The target is UPF0235 protein A2Z13_02755, a bacterial protein; the sequence may be one domain of it: MTGTSAAFSVRVLPRSAREEVAGIAGDAVRIRLKAPAVENRANEALVRFLSRALGVPCGQVELLAGQRTRHKVVRIHGMSREEIFRRLGLEQPPDQAASLR
The binder is a 72-residue minibinder, and its starting sequence serves as the first baseline: SEPFDEEFDRQLKRVFEELFREAEESGSLQEFREAKGIMREIARAFELSDEVKEIYRRFLKRFREVEEEAAR

Predicted complex (target, then binder):
């Protein structure tokens, strides 16, 4: 189905005390996870975190690439990029500010 | 296979541009290598527009240049 979906970069900060969105650097969303750097644990934790933060079933969260690294690319099915960023607390990406500041 | 989606392709373009920019800013061969792996995984999974393919091509050229500079 070609319905609404969006893909974006994530930088995982593993072994954190809290699981939370830690901001954005350029277009990459930084996300703190408690999981260690072990590939499956971090990937599973990311999927669960985004599922909860966005209010979508885990099956709508797809890891497109970066399974073995902290740099990952994620696709969310059934939600626009604008809505995703709004729910993550990233309503106004700093792309204009970054170019001037 | 998934039908071509202009909006999704535009999002992949943004992703490739970000990966390229981060690798370039780092100057690190490891960051280039990681970005290449991600781009390759995505290129294998999806049909990419000519625009996204061109970004990937430029990235690979730049990575090779950085490798050569590090070898000197």
């Amino acid at each position: 189905m070609t319905g609404t979906s969006a893909a974006f970069s994530v930088r995982v900060l593993p072994r954190s005390a809290r699981e939370e969105v830690a901001g954005i650097a350029g277009d990459a969303v930084r996300i703190r996870l408690k999981a260690p750097a072990v590939e499956n644990r971090a990937n599973e934790a990311l999927v669960r975190f985004l599922s909860r933060a966005l209010g979508v079933p885990c099956g709508q969260v797809e890891l497109l690439a970066g399974q073995r690294t902290r740099h990952k690319v994620v696709r969310i099915h059934g939600m626009s990029r604008e809505e995703i960023f709004r729910r993550l607390g990233l309503e106004q990406p700093p792309d204009q500010a970054a170019s001037l500041r | 296979s998934e039908p071509f989606d202009e909006e999704f392709d535009r999002q992949l373009k943004r992703v490739f541009e970000e990966l390229f920019r981060e690798a370039e800013e780092s100057g690190s061969l490891q960051e280039f290598r990681e970005a290449k792996g991600i781009m390759r995984e995505i290129a294998r999974a999806f049909e990419l527009s000519d625009e996204v393919k061109e970004i990937y091509r430029r990235f690979l050229k730049r990575f090779r240049e950085v490798e050569e500079e590090a070898a000197r």

Everything below, structures and outcomes alike, comes from computation; no assay has tested whether any of these designs binds.

The site on the target is mostly a strand surface. Residues A6, A7, F8 and S9 lie on one strand, with L64, A65, H71 and V73 on others nearby. Around this largely nonpolar patch sit charged groups: R11 and R75 on strands, R70 and D27 in loops, and R81 on a helix. Loop residues G66, Q67 and T69 add polar groups and exposed backbone.

The binder covers this surface with two helices. In the starting model, helix 1 places F8 against the target's A7, L64 and R75, while V15 sits against the target's F8 and V73. Q11 packs on A6 and hydrogen-bonds to the backbone of A7. R14 and E18 both lie near D27. Helix 2 brings E31 to R11 in a salt bridge, E34 to T69, and I38, E41 and I42 to the area around A65. F46, in the loop after helix 2, touches L64. Both proteins have an F8, so the text says which one is meant.

## Candidate 1: V15I/E22I

Both mutations are on helix 1. Computed binding goes down sharply, so the baseline stays as it is. V15 packs on the target's F8 and V73; I15 keeps both and adds A7. E22 lies at the edge of R11, A25, A28 and H71, and I22 keeps only a slight touch on H71. The extra contact at position 15 does not pay off, and the contacts do not explain why the drop is so large.

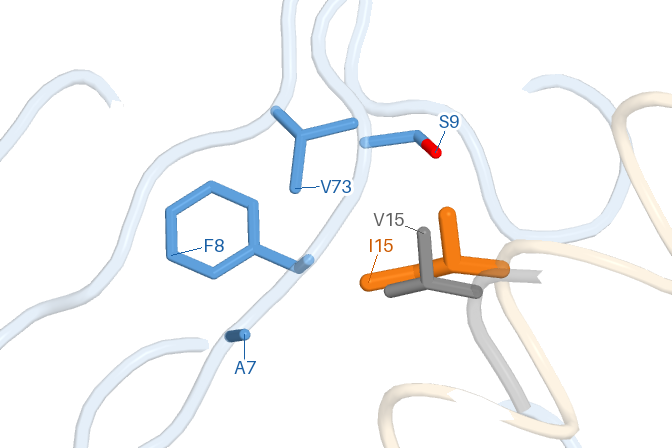
Close-up of V15I, with the old side chain in gray, the new one in orange, and target residues A7, F8, S9 and V73 in blue. The close-ups each come from a single predicted structure, whose polar contacts are dashed; the text counts only contacts that most of the models share.

## Candidate 2: V15I/A23S

V15I returns, now paired with A23S, also on helix 1. This candidate is far inferior by the score, and the baseline is kept. V15 again starts against F8 and V73 of the target, whereas A23 has no lasting contact with it. The model gives no reliable placement for the mutant, so there are no new contacts to read and the cause stays open.

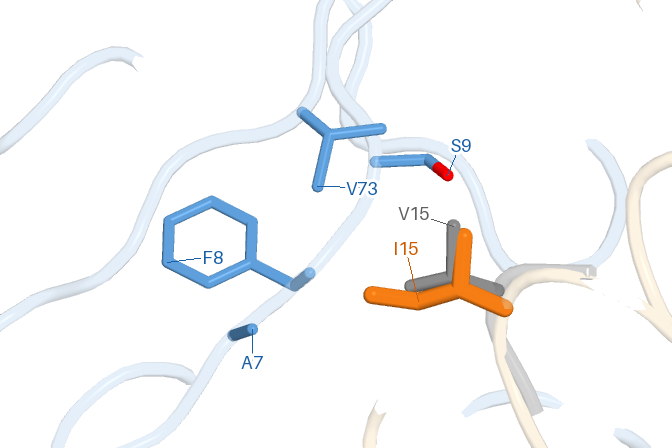
Close-up of V15I near target residues A7, F8, S9 and V73.

## Candidate 3: E18R/F46Y

One mutation is on helix 1 and the other in the loop after helix 2. Together they are predicted to destabilize the complex strongly, and the baseline does not change. E18 packs on G26 and D27 and hydrogen-bonds to the backbone of D27, although its negative charge sits close to that of D27. F46 packs on L64. Arginine at 18 looks suitable by charge alone, yet no dependable pose emerges, and the contacts offer no explanation.

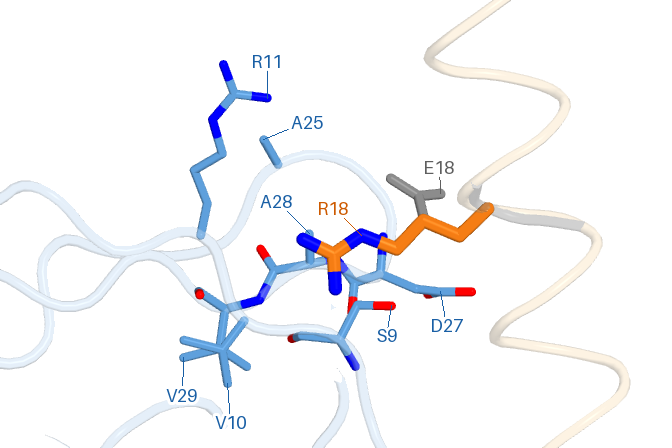
Close-up of E18R, laid onto the earlier design's pose, near target residues D27, A28 and S9.

## Candidate 4: E2P/E7R/L12M/I38T

Three mutations fall at or near the start of helix 1 and one on helix 2. Predicted affinity is higher, and all four enter the baseline. P2 gains only a marginal touch on R75. R7 packs on R81 despite their matching positive charges. M12 now packs on V73, where L12 had only light contact with A7 and L64. On helix 2, I38 packed on A65, G66 and H71; T38 keeps G66 and hydrogen-bonds to T69. That polar pairing may help, but the whole pose shifts, so no single mutation can be credited.

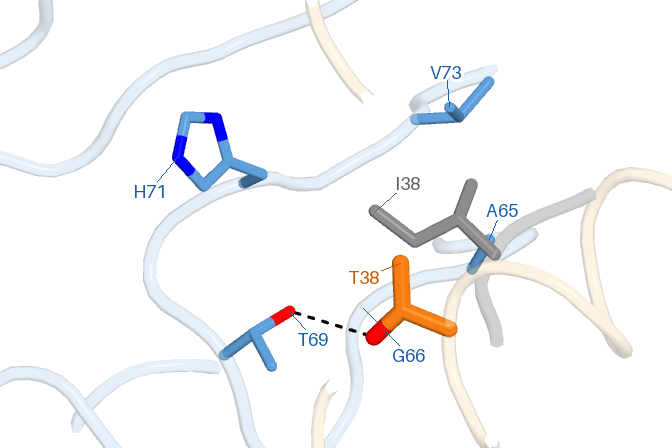
Close-up of I38T near target residues A65, G66, T69 and H71.

## Candidate 5: Q11E/E22I

Both mutations are on helix 1, and E22I is back with a different partner. The pair is predicted to stabilize the complex and becomes part of the baseline. In the previous pose, Q11 hydrogen-bonds to the backbone of S9 and packs on D27. E11 instead packs on A6 and A7 and hydrogen-bonds to the backbone of A7. E22 gives up a salt bridge with R11 and a hydrogen bond to H71, while I22 packs on H71. The pose shifts again, returning the binder's F8 to L64. One plausible benefit is that E11 sits away from D27, whose charge it shares.

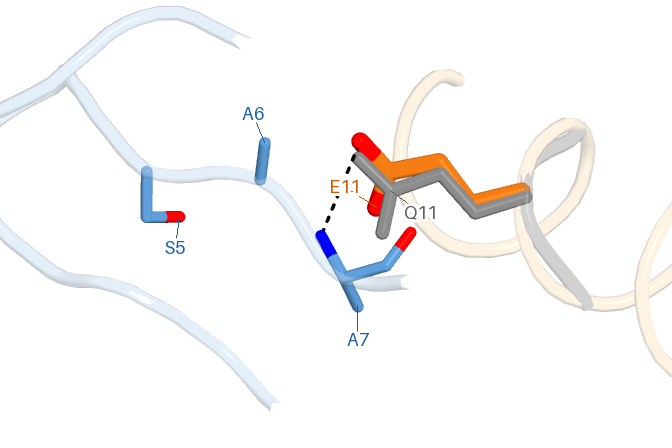
Close-up of Q11E near target residues S5, A6 and A7, with the old binder laid onto the new pose.

## Candidate 6: R14F/R21K/E31R/E34K

Two mutations are on each helix. Computed binding falls steeply, and the baseline holds. R14 forms a salt bridge with D27, though it also lies near the like-charged R81. R21 has no steady contact. E31 bridges R11 and R70 and hydrogen-bonds to H71; E34 packs on T69, bridges R70 and hydrogen-bonds to its backbone. The mutant has no trustworthy pose. A likely contributor is charge: R31 and K34 would set positive groups against the target's arginines.

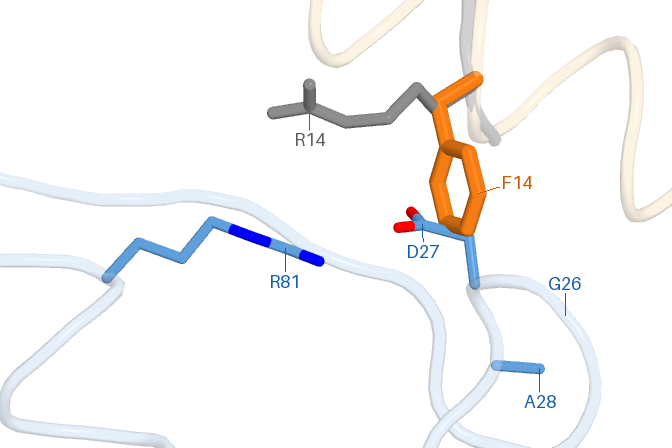
Close-up of R14F, laid onto the earlier design's pose, near target residues G26, D27 and R81.

## Candidate 7: F8Y/E11Y/R21Y/Q30T

Three tyrosines go onto helix 1 and a threonine onto helix 2. The set is expected to hurt binding badly, and the baseline remains. The binder's F8 packs on A7 and L64; Y8 trades them for a hydrogen bond to R75. E11 loses its A6 contact and its hydrogen bond to the backbone of A7, while Y11 packs on A7 and the target's F8 and bonds to the backbone of S9. Positions 21 and 30 hardly change. The pose shifts, and M12 leaves V73. Tyrosine's polar hydroxyl may suit the nonpolar pocket around A7 and L64 less well than phenylalanine does.

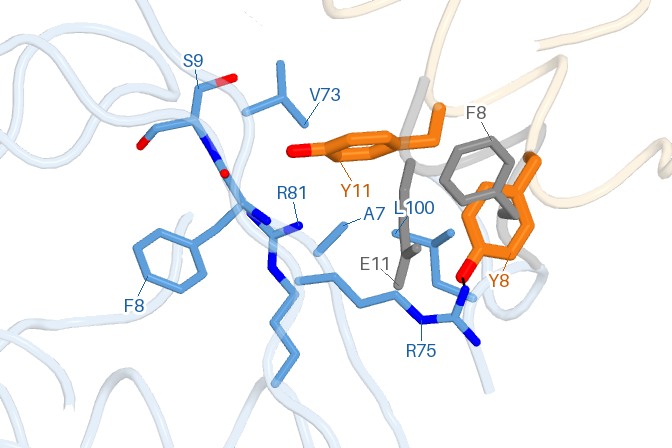
Close-up of F8Y and E11Y near target residues A7, F8, S9 and R75.

## Candidate 8: E11F/E41H

There is one mutation on each helix. Predicted affinity is much lower, and neither is carried forward. F11 gains the target's F8 and V73 but loses A6 and the hydrogen bond to the backbone of A7. E41 packs on A65 and hydrogen-bonds to the backbone of G66; H41 keeps A65 and turns to Q67 instead. Elsewhere, M12 loses V73 and V15 loses the target's F8. Phenylalanine has no polar group to replace the lost bond at A7, which may be part of the cost.

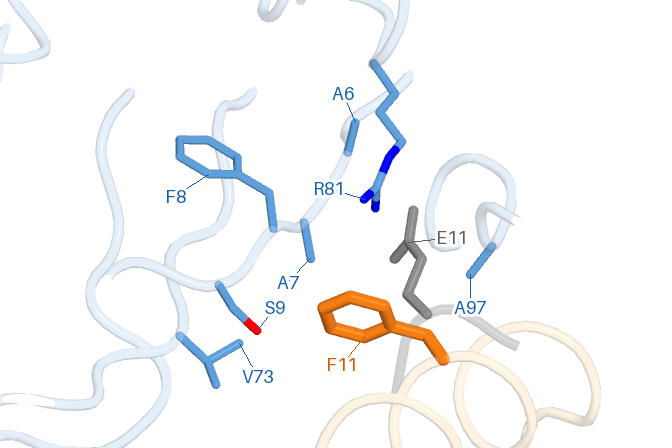
Close-up of E11F near target residues A6, A7, F8 and V73.

## Candidate 9: R7F/E11L

Both mutations lie in the first half of helix 1. The complex is predicted to be far less stable, and the baseline stands. R7 hydrogen-bonds to the backbone of G3, while F7 packs on L100. E11 becomes L11, which touches only A7. V15 also loses its contacts with F8 and S9 of the target, although E41 gains some around G66 and Q67. As with phenylalanine, leucine cannot make the hydrogen bond that glutamate makes at A7, a probable weakness.

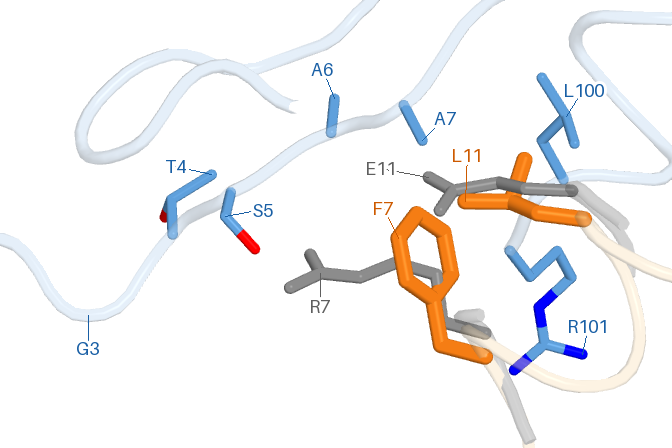
Close-up of R7F and E11L near target residues G3, A6, A7 and L100.

## Candidate 10: E11M/R14Y/T38A

Two mutations are on helix 1 and one on helix 2. By the score this is a far inferior candidate, and the baseline is unchanged. All three starting side chains are busy: E11 at A6 and A7, R14 in its salt bridge with D27, and T38 packing on A65 while hydrogen-bonding to T69 and the backbone of H71. The model finds no convincing pose for the mutant. Alanine's lack of a hydroxyl to replace T38's may contribute, though the three effects cannot be separated.

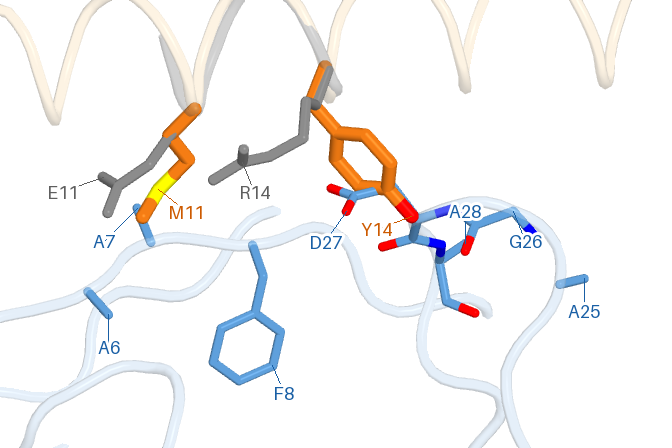
Close-up of E11M and R14Y, laid onto the earlier design's pose, near target residues A6, A7 and D27.

## Candidate 11: F8M/E11Q/E18D/Q30E

This set puts three mutations on helix 1 and one on helix 2. Computed binding drops a long way, and the baseline is retained. M8 leaves A7 and L64 and packs on R75. Q11 keeps A6 and hydrogen-bonds to the backbones of S5 and A7. D18 bonds to S9 and to the backbone of D27, and packs on D27 and A28. Position 30 stays peripheral. Polar contacts increase, yet the result is poor; the binder's loss of an aromatic ring beside L64 is one possible reason.

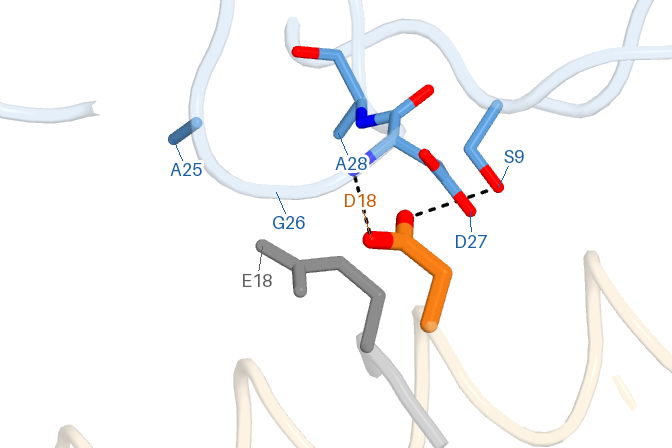
Close-up of E18D near target residues S9, D27 and A28.

## Candidate 12: E31G/E34R

Both mutations are on helix 2. They are predicted to destabilize the complex severely, so the baseline is untouched. E31 starts with salt bridges to R11 and R70 and a hydrogen bond to H71; E34 holds T69 and R70. In the mutant, neither G31 nor R34 keeps a steady contact, and the binder takes up a different pose. Glycine brings no side chain and arginine would repel R70, which probably explains some of the loss.

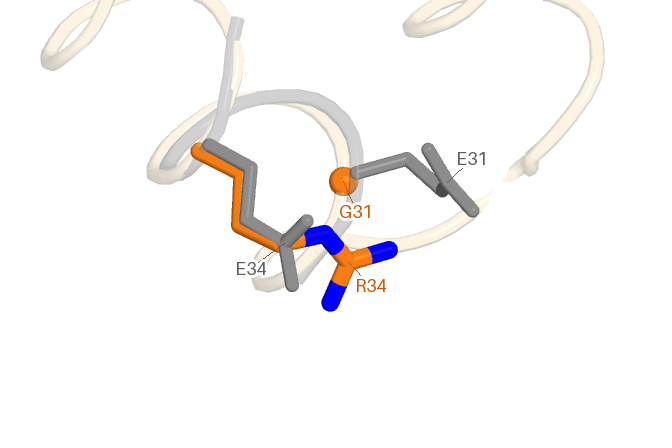
Close-up of E31G and E34R, with the old binder laid onto the new pose and no target residue near enough to be drawn.

## Candidate 13: E17L/E18S/L19I

Three neighboring positions on helix 1 change together. Computed binding goes up, and all three mutations join the baseline. Position 17 makes no steady contact before or after. E18 packs on G26 and D27; S18 packs on D27 and hydrogen-bonds to the backbones of D27 and A28. L19 packs on H71, and I19 adds S9. T38 also picks up H71. Removing a negative charge from beside D27 may help, but the trio is not separated.

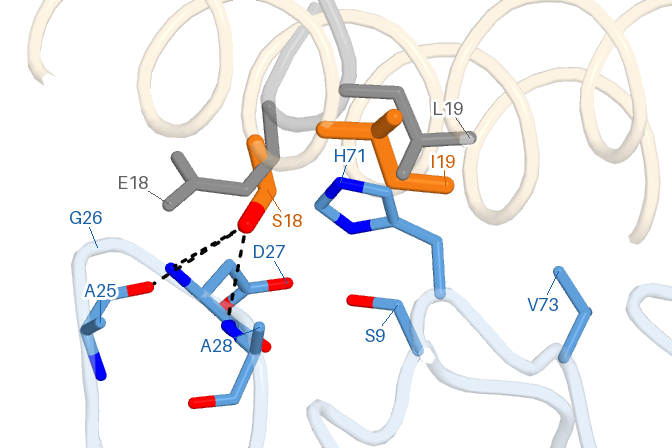
Close-up of E18S and L19I near target residues S9, D27, A28 and H71.

## Candidate 14: I42H/F46Y

One mutation is near the end of helix 2, and F46Y reappears in the loop. Predicted affinity is far lower, and the baseline stays put. I42 packs on L64, A65 and V73, but H42 keeps only L64. Position 46 makes light contact in both versions. V15, S18 and E41 each gain something, while R14 loses D27. Histidine is more polar than isoleucine and is probably a poorer match for this nonpolar group.

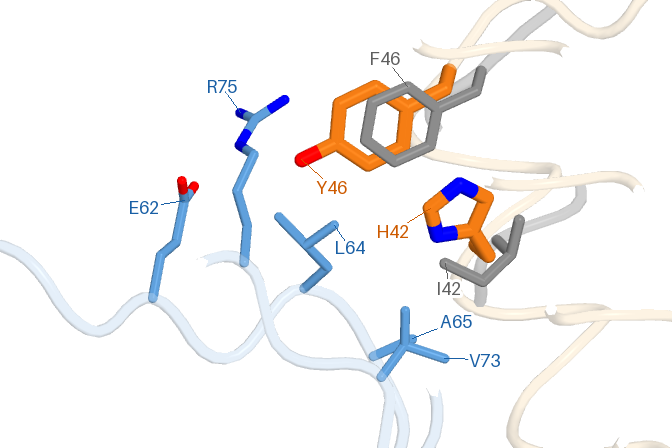
Close-up of I42H and F46Y near target residues L64, A65, V73 and R75.

## Candidate 15: I19S/E34K

Each helix takes one mutation. The pair is expected to hurt severely, and the baseline goes on unaltered. I19 packs on S9 and H71. E34 packs on T69, forms a salt bridge with R70 and hydrogen-bonds to its backbone. No pose of the mutant can be trusted. Lysine at 34 would bring a positive charge to R70, a likely problem, while the share owed to the smaller, polar S19 is unknown.

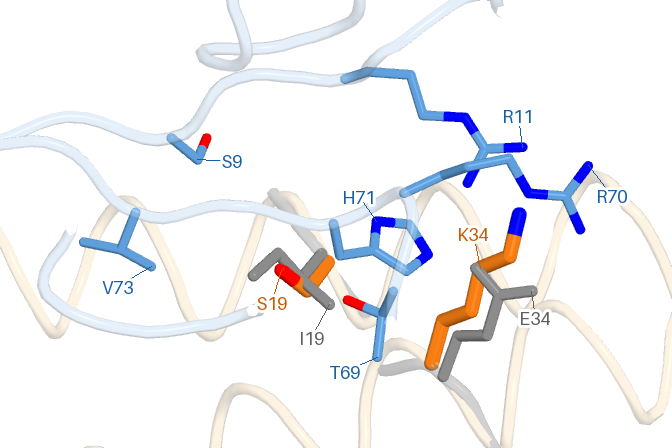
Close-up of I19S and E34K, laid onto the earlier design's pose, near target residues S9, T69, R70 and H71.

## Candidate 16: I19V/R21E/E41Q

Two mutations are on helix 1 and one on helix 2. Computed binding is essentially level, and the baseline is kept. V19 retains H71 but loses S9. E21 packs on L100, where R21 only brushed G26. Q41 preserves E41's contacts with A65 and the backbone of G66 and adds a hydrogen bond to Q67. Meanwhile T38 loses A65 and G66, and F46 gains L64. Gains and losses may simply offset one another.

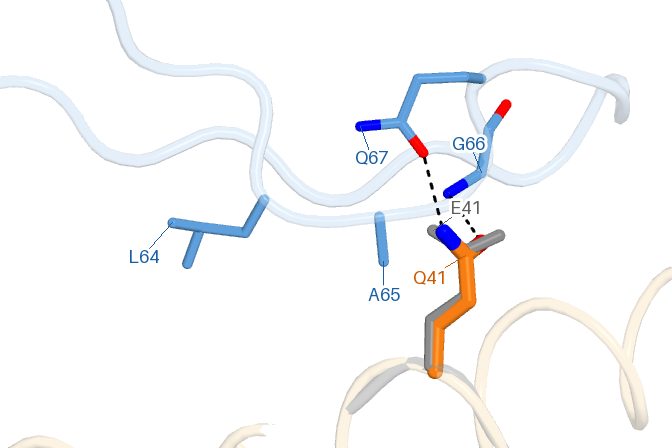
Close-up of E41Q near target residues A65, G66 and Q67.

## Candidate 17: R14H/E34M/A35D

One mutation is on helix 1 and two on helix 2. This version is much inferior by the score, leaving the baseline in place. R14 packs on D27; H14 only grazes D27 and R81. E34 loses everything it held at T69 and R70, since M34 finds no steady contact. Position 35 stays at the margin of H71. Methionine has no charge to pair with R70, which may account for part of the fall.

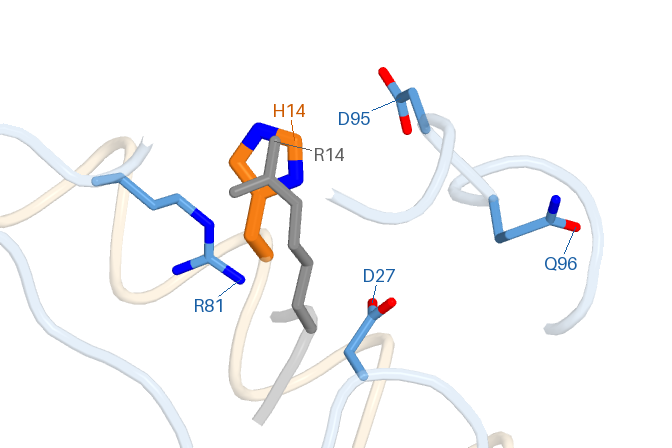
Close-up of R14H near target residues D27 and R81.

## Candidate 18: R14K/V15I/E34K

V15I and E34K both return, joined by R14K on helix 1. Computed binding again falls heavily, and the baseline survives. R14 packs on D27, V15 on F8 and S9 of the target, and E34 on T69 with its links to R70. The mutant's pose cannot be relied on. K14 keeps the positive charge of arginine, so charge at that position is no obvious culprit; K34 facing R70 is a likelier one.

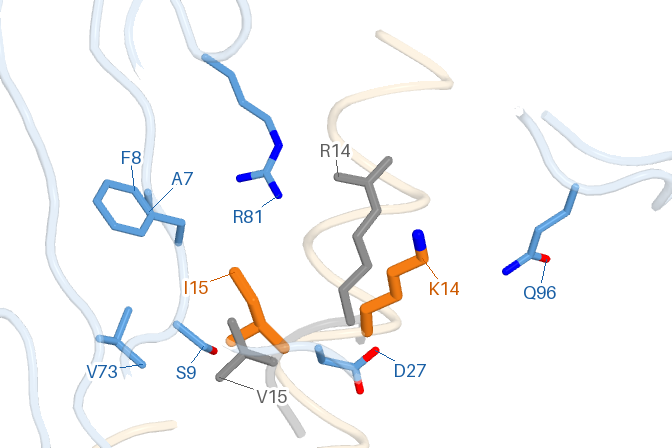
Close-up of R14K and V15I near target residues F8, S9, D27 and R81.

## Candidate 19: M12I/R14H/T38V/E41M

Two mutations are on each helix. Computed binding goes down, plainly but less drastically than in the heaviest losses, and the baseline is not replaced. I12 only skims V73, and H14 only skims D27. V38 keeps H71 but loses A65, G66 and the hydrogen bonds to T69 and the backbone of H71. M41 keeps A65 without the bond to the backbone of G66. Valine and methionine cannot replace those hydrogen bonds, which plausibly weakens helix 2's hold.

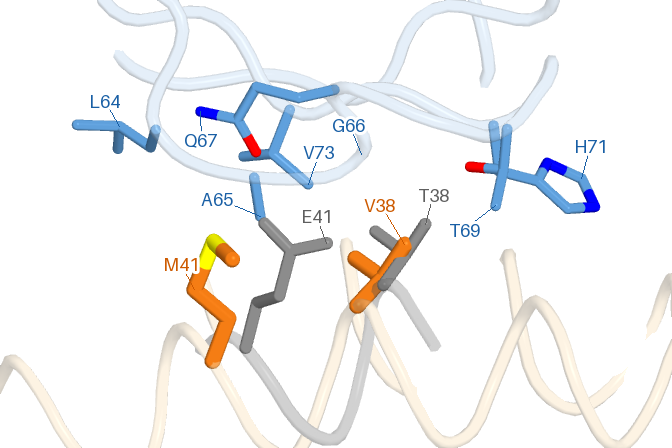
Close-up of T38V and E41M near target residues A65, G66, T69 and H71.

## The final design

The best design overall is the baseline set by candidate 13, which carries the mutations of candidates 4, 5 and 13. It is far superior to the starting design by the score, and its modelled interface is confident: SPPFDERFDREMKRVFLSIFRIAEESGSLQEFREAKGTMREIARAFELSDEVKEIYRRFLKRFREVEEEAAR

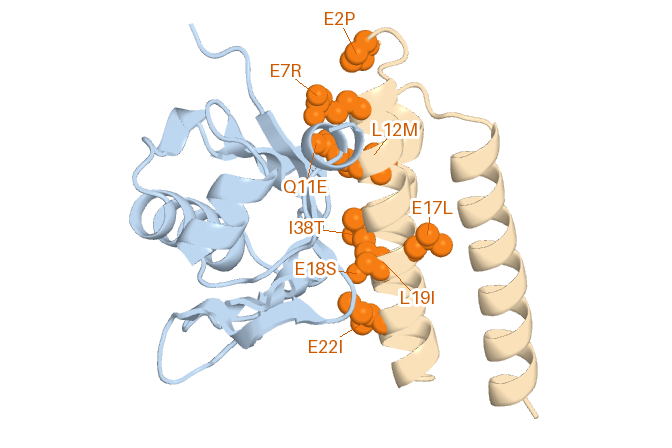
The whole final complex, with the target in pale blue, the binder in pale orange, and side chains that differ from the start as orange spheres.

## What this target wants from a binder

The predictions favor a two-helix binder that matches nonpolar side chains to the strands and acidic ones to the arginines. Most mutations were tested in company, so these lessons describe tendencies.

The clearest one concerns helix 2. E31 and E34 face R11 and R70, and every candidate that replaces either glutamate does far worse. Lysine, arginine and methionine all fail at 34, as do arginine and glycine at 31. Keep acids here, and avoid positive charge above all.

On helix 1, position 11 favors glutamate, which reaches the backbone of A7. Candidates with tyrosine, phenylalanine, leucine, methionine or glutamine there all lose, although glutamine keeps that bond, so the bond alone is not the whole story. Position 14 favors arginine beside D27; phenylalanine, tyrosine, histidine and lysine appear only in losing sets. At 18, small, polar serine sits in the best design, while arginine and aspartate come with losses.

The nonpolar contacts call for a close fit. Phenylalanine at 8 is favored over tyrosine and methionine, and valine at 15 over isoleucine, which loses in three different combinations. Methionine at 12 reaches V73 better than isoleucine. Position 19 appears to accept isoleucine or valine, but serine is risky. Isoleucine at 22 sits in the best design, though it also appears in a loser. Isoleucine at 42 and phenylalanine at 46 are safer than the more polar histidine and tyrosine tried there.

Finally, threonine at 38 combines packing with hydrogen bonds to T69 and the backbone of H71, and sets with alanine or valine there do worse. Position 41 wants a side chain that can bond to the backbone of G66: glutamate does so, glutamine seems tolerated, and histidine and methionine come with losses.